Substitutions at the interface of a nanobody with a DUF4387 domain-containing protein

A phenylalanine on a β-strand of the target, a bacterial DUF4387 domain-containing protein, lay at the centre of the site covered by the starting nanobody. All structures and effects on binding described here were computed, not measured.

Target sequence: MRLRDLASTIRSKNAGVDLITFDILFKTREAYERAKACPALSREGIARLFRIPGDRIYSYVTFDPALAIKFTLRRQRPSGSAGEHDLFGAQQYAPLLDVEVS

Starting nanobody: EVQLLESGGGEVQPGGSLRLSCAASGFTFSRYVMSWYRQAPGKQREWVSTIFPDGDTYYAESVKGRFTISRDNAKNTLYLQMSSLRAEDTAVYYCAKARNPGAFTSSLSNYYWGQGTLVTVKP

Predicted structure:
Amino acid sequence: MRLRDLASTIRSKNAGVDLITFDILFKTREAYERAKACPALSREGIARLFRIPGDRIYSYVTFDPALAIKFTLRRQRPSGSAGEHDLFGAQQYAPLLDVEVS
Amino acid sequence: EVQLLESGGGEVQPGGSLRLSCAASGFTFSRYVMSWYRQAPGKQREWVSTIFPDGDTYYAESVKGRFTISRDNAKNTLYLQMSSLRAEDTAVYYCAKARNPGAFTSSLSNYYWGQGTLVTVKP
């Protein structure tokens, strides 16, 4: 199953000049528990998916009550700098959509 | 030592409002995720709402649109504004702080708790 099929919401937003926050909200507890156990969605897996060093993971949280995985990445270039076209960070979640969750 | 002290509970009529407060000490309040839980007699303690340091809030489905979580970092105080109260909202309400950053589990042993404040919504 792809992450896009298991999640009710996948979104991102700027969290300051050099931070982007991602929320993944799941449709069911079963889907959430599968995603939590998925190595591709672990802290280390997120670093690999976005091709960044692990120290660029500013925070990573699993939040059982809301069936959510929430994490924040430190970007290499500030939001709105030269070469950056997504001023609100709302399009940065695309690498997550096709992650395989078994 | 982490200390959490809830207040503001009482009796209200259906449709009424209450504001709960939680005075916090023993940790850097502004940097921590804070939550409200509740427990009705004979029932398991259940999650109500959570507020993150970045301002993001989350609500249990049963309280969305009726309850608002907020915080005042200058006063080290967490709030829960409850409106449109119903009989099923009758419970002891607890302020909670997770013991560890990074994972917020359903296990109640992973949290610091206050003593609770009773909210009674008359039938």

Residues are numbered sequentially along each chain, not by an antibody scheme. The central residue, target Phe63, was surrounded by binder Trp47 from the framework, Thr50, Phe52 and Tyr58 from CDR2, and Phe104 from CDR3. Binder Asp54 and Asp56 paired with nearby target lysines, and the CDR3 backbone hydrogen-bonded to target Thr62 and Asp64. Each trial was built on and compared with the best design so far, called the reference.

1. D54L+D56Q was predicted to leave binding about the same, and the starting design remained the reference. In CDR2, Asp54 had formed a salt bridge with target Lys70, whereas Leu54 only grazed target Ala15, Leu19, Thr21 and Thr72. Binder Asp56 had paired with target Lys13 and Lys70 while lying near the like-charged Asp23. Gln56 instead hydrogen-bonded to Asp23 and rested against Lys70, and binder Tyr58 gained contact with target Leu25 and Ala68. The new contacts and the relief of repulsion may have offset the lost salt bridges.

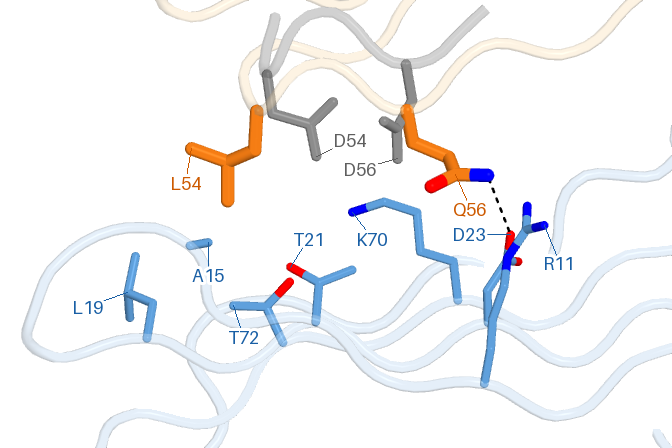
D54L+D56Q, with old side chains in gray, new ones in orange and target residues, including Thr21, Asp23 and Lys70, in blue. The close-ups each come from a single predicted structure, whose polar contacts are dashed; the discussion ignores those that don't recur across predictions.

2. F104Y+T105G, in CDR3, was predicted to strengthen binding and became the reference. Tyr104 lay against target Val61 and Phe63 as the phenylalanine had, but lacked its backbone hydrogen bonds to target Thr62 and Asp64. Binder residue 105 made only marginal contact with Asp64 before and after. These contacts did not explain the gain, and neither substitution could be credited alone.

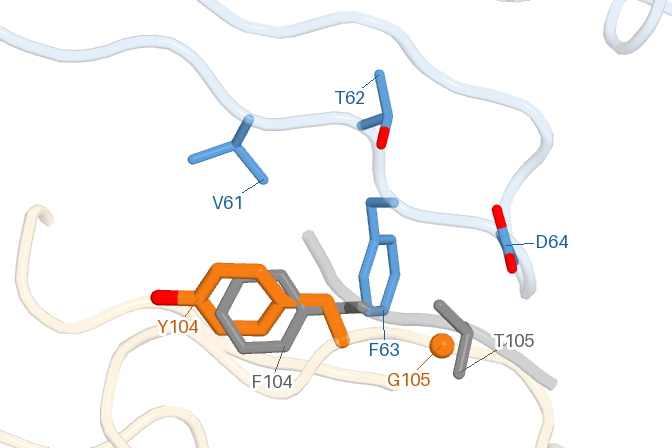
F104Y+T105G beside target Val61, Thr62, Phe63 and Asp64.

3. F52Y+Y104L was expected to hurt binding severely and was not kept. In the reference, Phe52 of CDR2 sat against target Val61, Phe63 and Lys70, and binder Tyr104 shared the first two of these partners. The variant could not be placed reliably on the target, so there were no new contacts to interpret, and this trial alone could not separate the two substitutions.

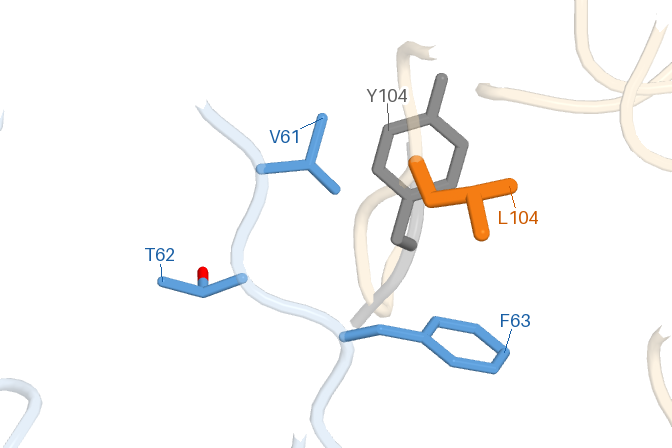
Y104L with target Val61, Thr62 and Phe63.

4. Y104L alone was expected to help and was carried forward. Leu104 kept the packing against target Val61 and Phe63 and restored the main-chain hydrogen bonds to Thr62 and Asp64. Binder Gly102 gained its own backbone bond to Thr62, although binder Tyr58 lost packing against target Asp23 and Ala66. Leucine may have covered the hydrophobic patch while letting the loop lie along the target strand better than tyrosine did. The result also pointed to F52Y as the damaging substitution in trial 3.

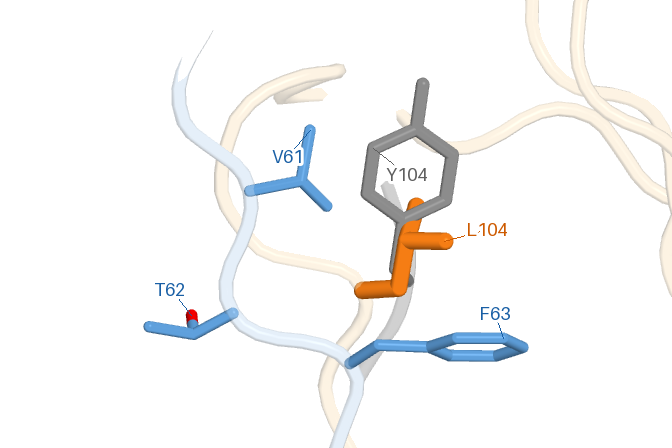
Y104L next to target Val61, Thr62 and Phe63.

5. F52Y+L104F was predicted to weaken binding greatly, and the reference stood. Both original residues had contacted target Val61 and Phe63, and the variant had no dependable binding geometry. Since the starting design had accommodated Phe104, suspicion again fell mainly on binder Tyr52. Its added hydroxyl may have lacked room or a hydrogen-bonding partner in these largely nonpolar surroundings.

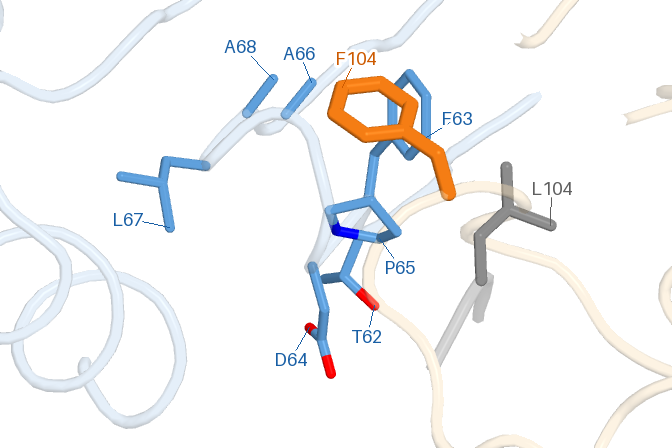
L104F, with the variant laid onto the earlier design's pose, near target residues Thr62 to Ala68.

6. With F52L alone, binding was predicted to weaken sharply, and the substitution was discarded. The aromatic ring had spanned target Val61, Phe63 and Lys70, and with leucine no trustworthy complex emerged. Hydrophobicity alone therefore seemed insufficient at binder position 52. Taken with the tyrosine variants, this suggested a need for the size and flat, nonpolar ring of phenylalanine.

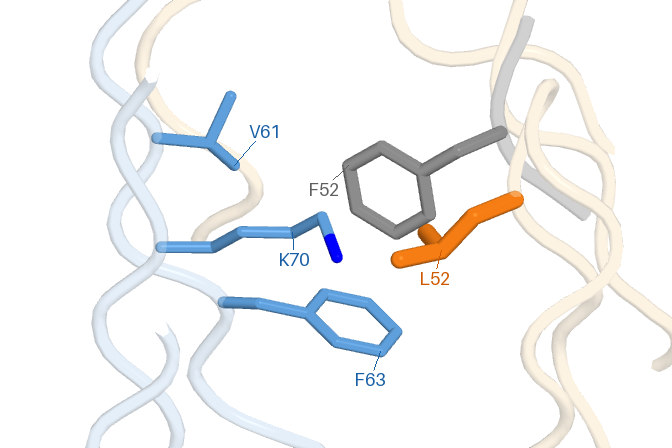
F52L with target Val61, Phe63 and Lys70.

7. D56R+G105Y was expected to hurt badly and was not adopted. Binder Asp56 had formed salt bridges with target Lys13 and Lys70, while binder Gly105 had just brushed target Asp64 and Pro65. The variant's position on the target was too uncertain for contacts to be assigned. Arginine would bring positive charge toward the lysines and tyrosine would add bulk to CDR3, so either could have contributed.

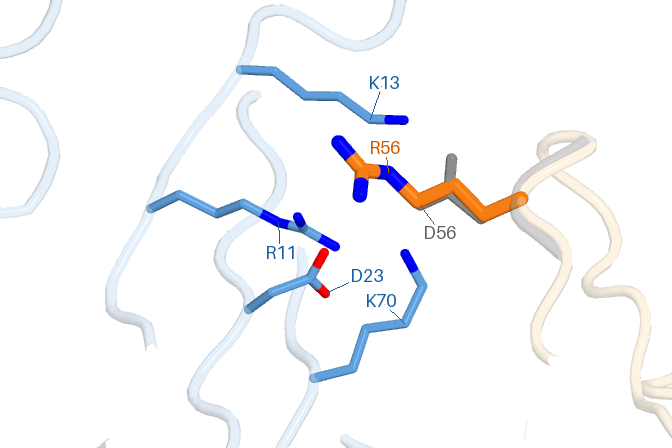
D56R, with the variant laid onto the earlier design's pose, among target Arg11, Lys13, Asp23 and Lys70.

8. G105Y by itself was also predicted to weaken binding greatly, so glycine stayed. A light contact with target Asp64 and Pro65 gave way to a complex that could not be modelled with confidence. A large ring may not have fitted at this point in the loop, or may have disturbed the backbone of neighbouring Leu104. This substitution was enough to account for trial 7, leaving the effect of D56R unresolved.

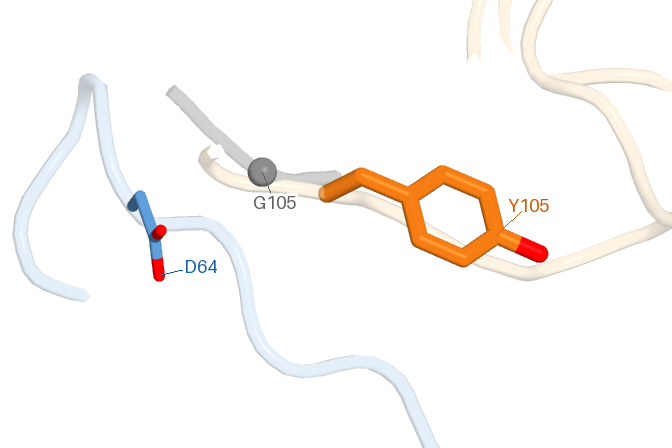
G105Y, with the variant laid onto the earlier design's pose, beside target Asp64.

9. G102N+L108E, both in CDR3, was predicted to strengthen binding and gave the new reference. Asn102 made the same backbone hydrogen bond to target Thr62 as glycine had, and neither leucine nor glutamate at binder position 108 touched the target consistently. The contacts thus offered no explanation. An effect on loop conformation was possible, but it could not be assigned to either substitution.

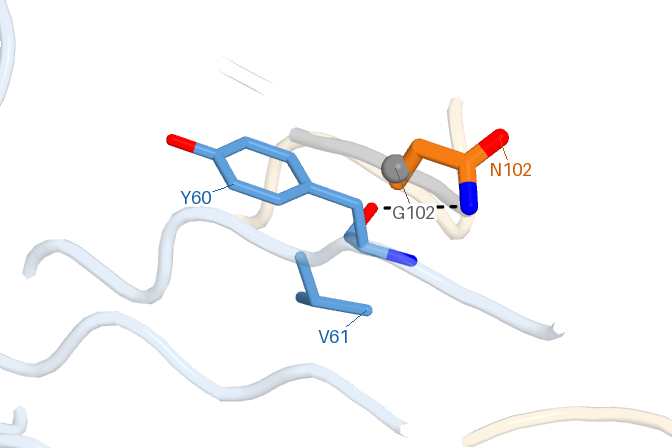
G102N near target Tyr60 and Val61.

10. T50S+N102S was expected to hurt, and neither substitution was kept. In CDR2, Ser50 still lay against target Phe63, and in CDR3, Ser102 retained the backbone bond to target Thr62. Binder Tyr58 added contact with target Leu25. Removing the threonine methyl group may have thinned the packing around Phe63, but the contacts showed no clear cause.

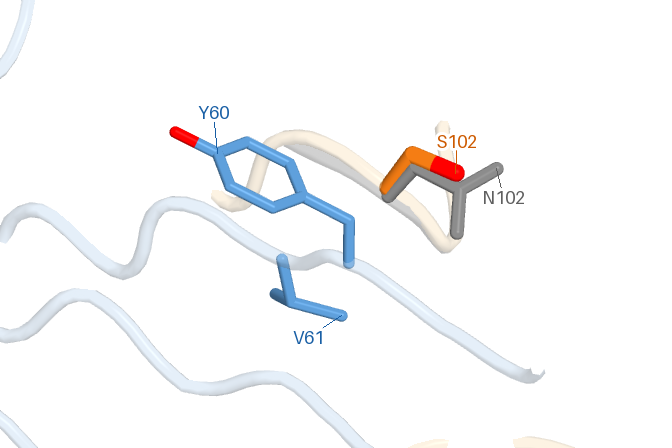
N102S near target Tyr60 and Val61.

11. N102D+G105S was predicted to weaken binding and was set aside. Asp102 preserved the main-chain bond to target Thr62, and Ser105, like glycine, only skimmed target Asp64 and Pro65. The visible loss was next door, where the side chain of binder Ser106 gave up a hydrogen bond that it made to Asp64 in the reference. Either substitution might have shifted the loop enough to break it.

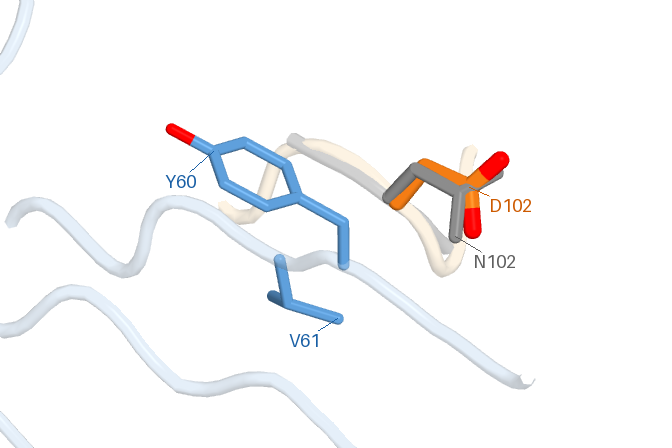
N102D beside target Tyr60 and Val61.

12. The single substitution N102Y was expected to hurt severely, and asparagine was retained. The backbone bond to target Thr62 survived, but binder Ser106 again lost its hydrogen bond to target Asp64. The side chain at position 102 therefore mattered even though the residue bonded through its main chain. An indirect effect on loop shape was plausible, although the contacts did not explain the size of the loss.

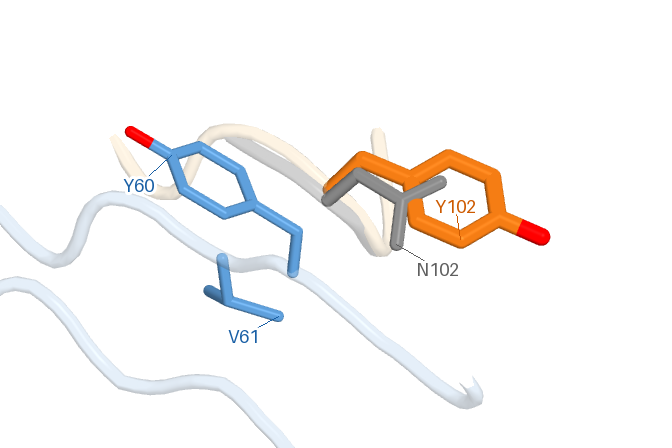
N102Y with target Tyr60 and Val61.

13. For N102L+A103Q, binding was predicted to weaken, leaving the reference unchanged. Leu102 kept the backbone bond to target Thr62, and Gln103 made no more than the glancing contact with Thr62 that alanine had. Once more the bond from binder Ser106 to target Asp64 disappeared. The new side chains added no interaction and may have unsettled this stretch of CDR3.

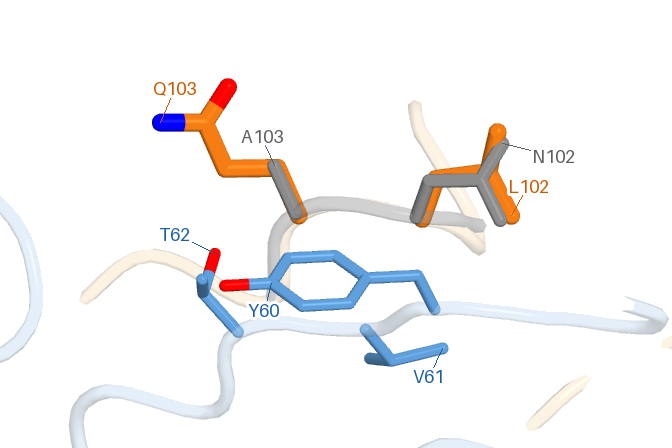
N102L+A103Q beside target Tyr60, Val61 and Thr62.

14. F52L+Y58T was predicted to weaken binding greatly and was dropped. It removed two CDR2 rings that had rested on target Phe63, along with the hydroxyl through which Tyr58 could bond to target Asp23. No reliable arrangement of the complex was found. Because F52L alone had been similarly damaging, the trial revealed little about Tyr58 itself.

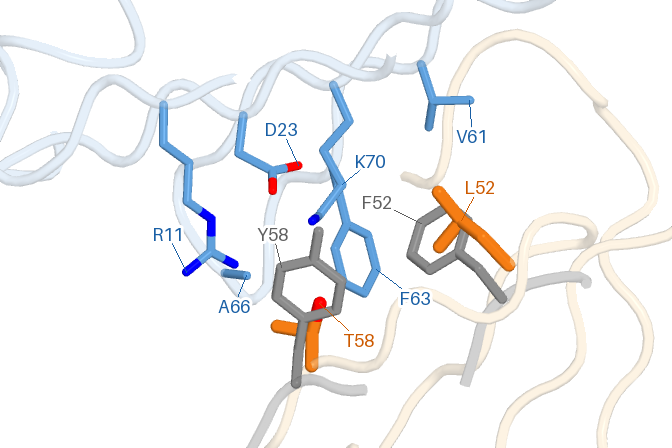
F52L+Y58T with target residues including Asp23, Val61, Phe63 and Lys70.

15. P101T, in CDR3, was expected to hurt and was not carried forward. Proline and threonine each made only faint contact with target Val61, yet the variant lost the hydrogen bond between binder Ser106 and target Asp64. Proline restricts the backbone, so its likely role was to hold the following residues in position.

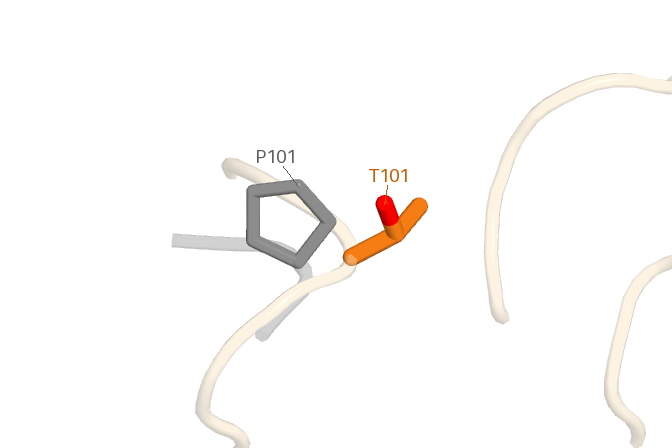
P101T, with no target residue close enough to be drawn.

16. N102G+L104F, which restored two starting residues, was predicted to weaken binding sharply, and the reference was kept. Gly102 lost the backbone bond to target Thr62 and merely brushed Val61. Phe104 still covered target Val61 and Phe63 but lacked leucine's main-chain bonds to Thr62 and Asp64, while binder Tyr58 gained contact with target Leu25. Side-chain packing apparently could not replace the backbone pairing. Both restored residues had made those bonds in earlier designs, so their loss probably depended on the loop sequence as a whole.

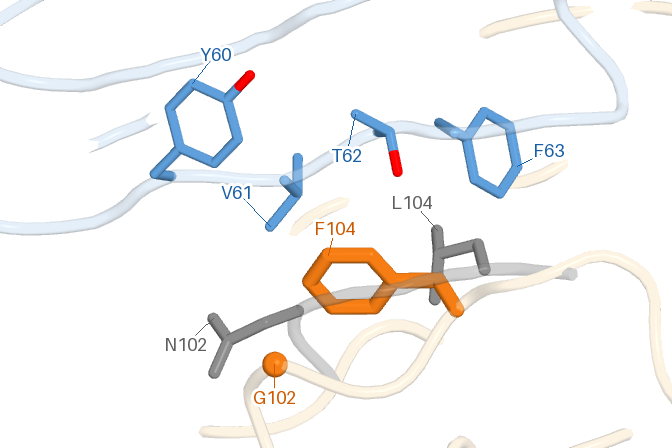
N102G+L104F along target Tyr60, Val61, Thr62 and Phe63.

17. P101V+Y111D was expected to hurt greatly and was rejected. Binder Pro101 and Tyr111 had lightly touched target Val61 and Pro65, respectively, and neither replacement kept a stable contact. Between them in CDR3, Asn102 lost its backbone bond to target Thr62, and Leu104 lost both its packing against target Phe63 and its backbone bond to Asp64. Binder Tyr58 gained contact with target Leu25. One or both of the original residues probably supported the loop's bound shape.

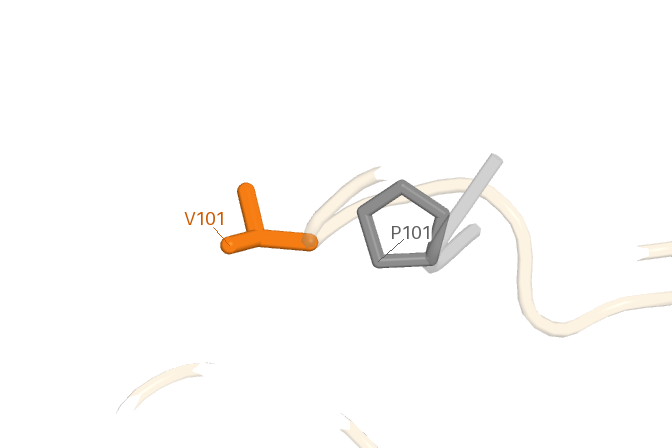
P101V, with the old binder laid onto the new pose and no target residue close enough to be drawn.

The best design overall was the reference from trial 9, which differed from the start by G102N+F104L+T105G+L108E, all in CDR3. It was predicted to bind far more strongly than the starting nanobody, and its interface was modelled with moderate confidence.

Final nanobody: EVQLLESGGGEVQPGGSLRLSCAASGFTFSRYVMSWYRQAPGKQREWVSTIFPDGDTYYAESVKGRFTISRDNAKNTLYLQMSSLRAEDTAVYYCAKARNPNALGSSESNYYWGQGTLVTVKP

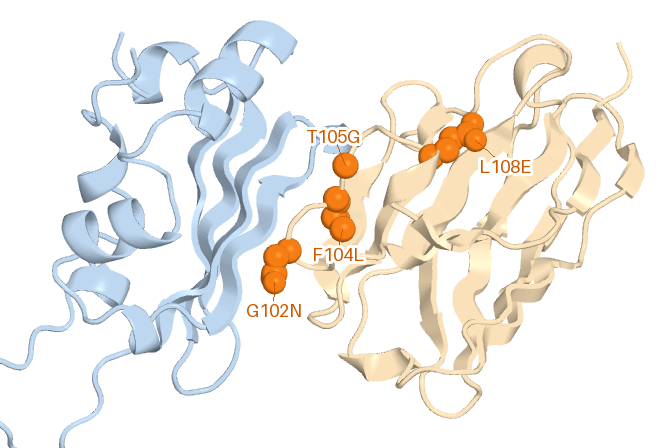
The whole final complex, with the target in pale blue, the binder in pale orange and side chains that differ from the start as orange spheres.

The predictions favored a binder that enclosed target Val61 and Phe63 with well-fitted hydrophobic side chains: phenylalanine at position 52 and leucine at 104, with Trp47, Thr50 and Tyr58 completing the surround of Phe63. They also favored a CDR3 backbone paired with target Thr62 and Asp64 through binder positions 102 and 104, supported by a hydrogen bond from Ser106. That loop fared best with Pro101, Asn102 and Gly105, alongside Glu108 and Tyr111, whose separate contributions were not established. Binder Asp54 and Asp56 suited the target lysines, although a leucine and glutamine pair did about as well. The changes to avoid, by these predictions, were tyrosine or leucine at 52, a bulky ring at 102 or 105, and replacement of Pro101, since even residues that scarcely met the target appeared to shape the loop that did.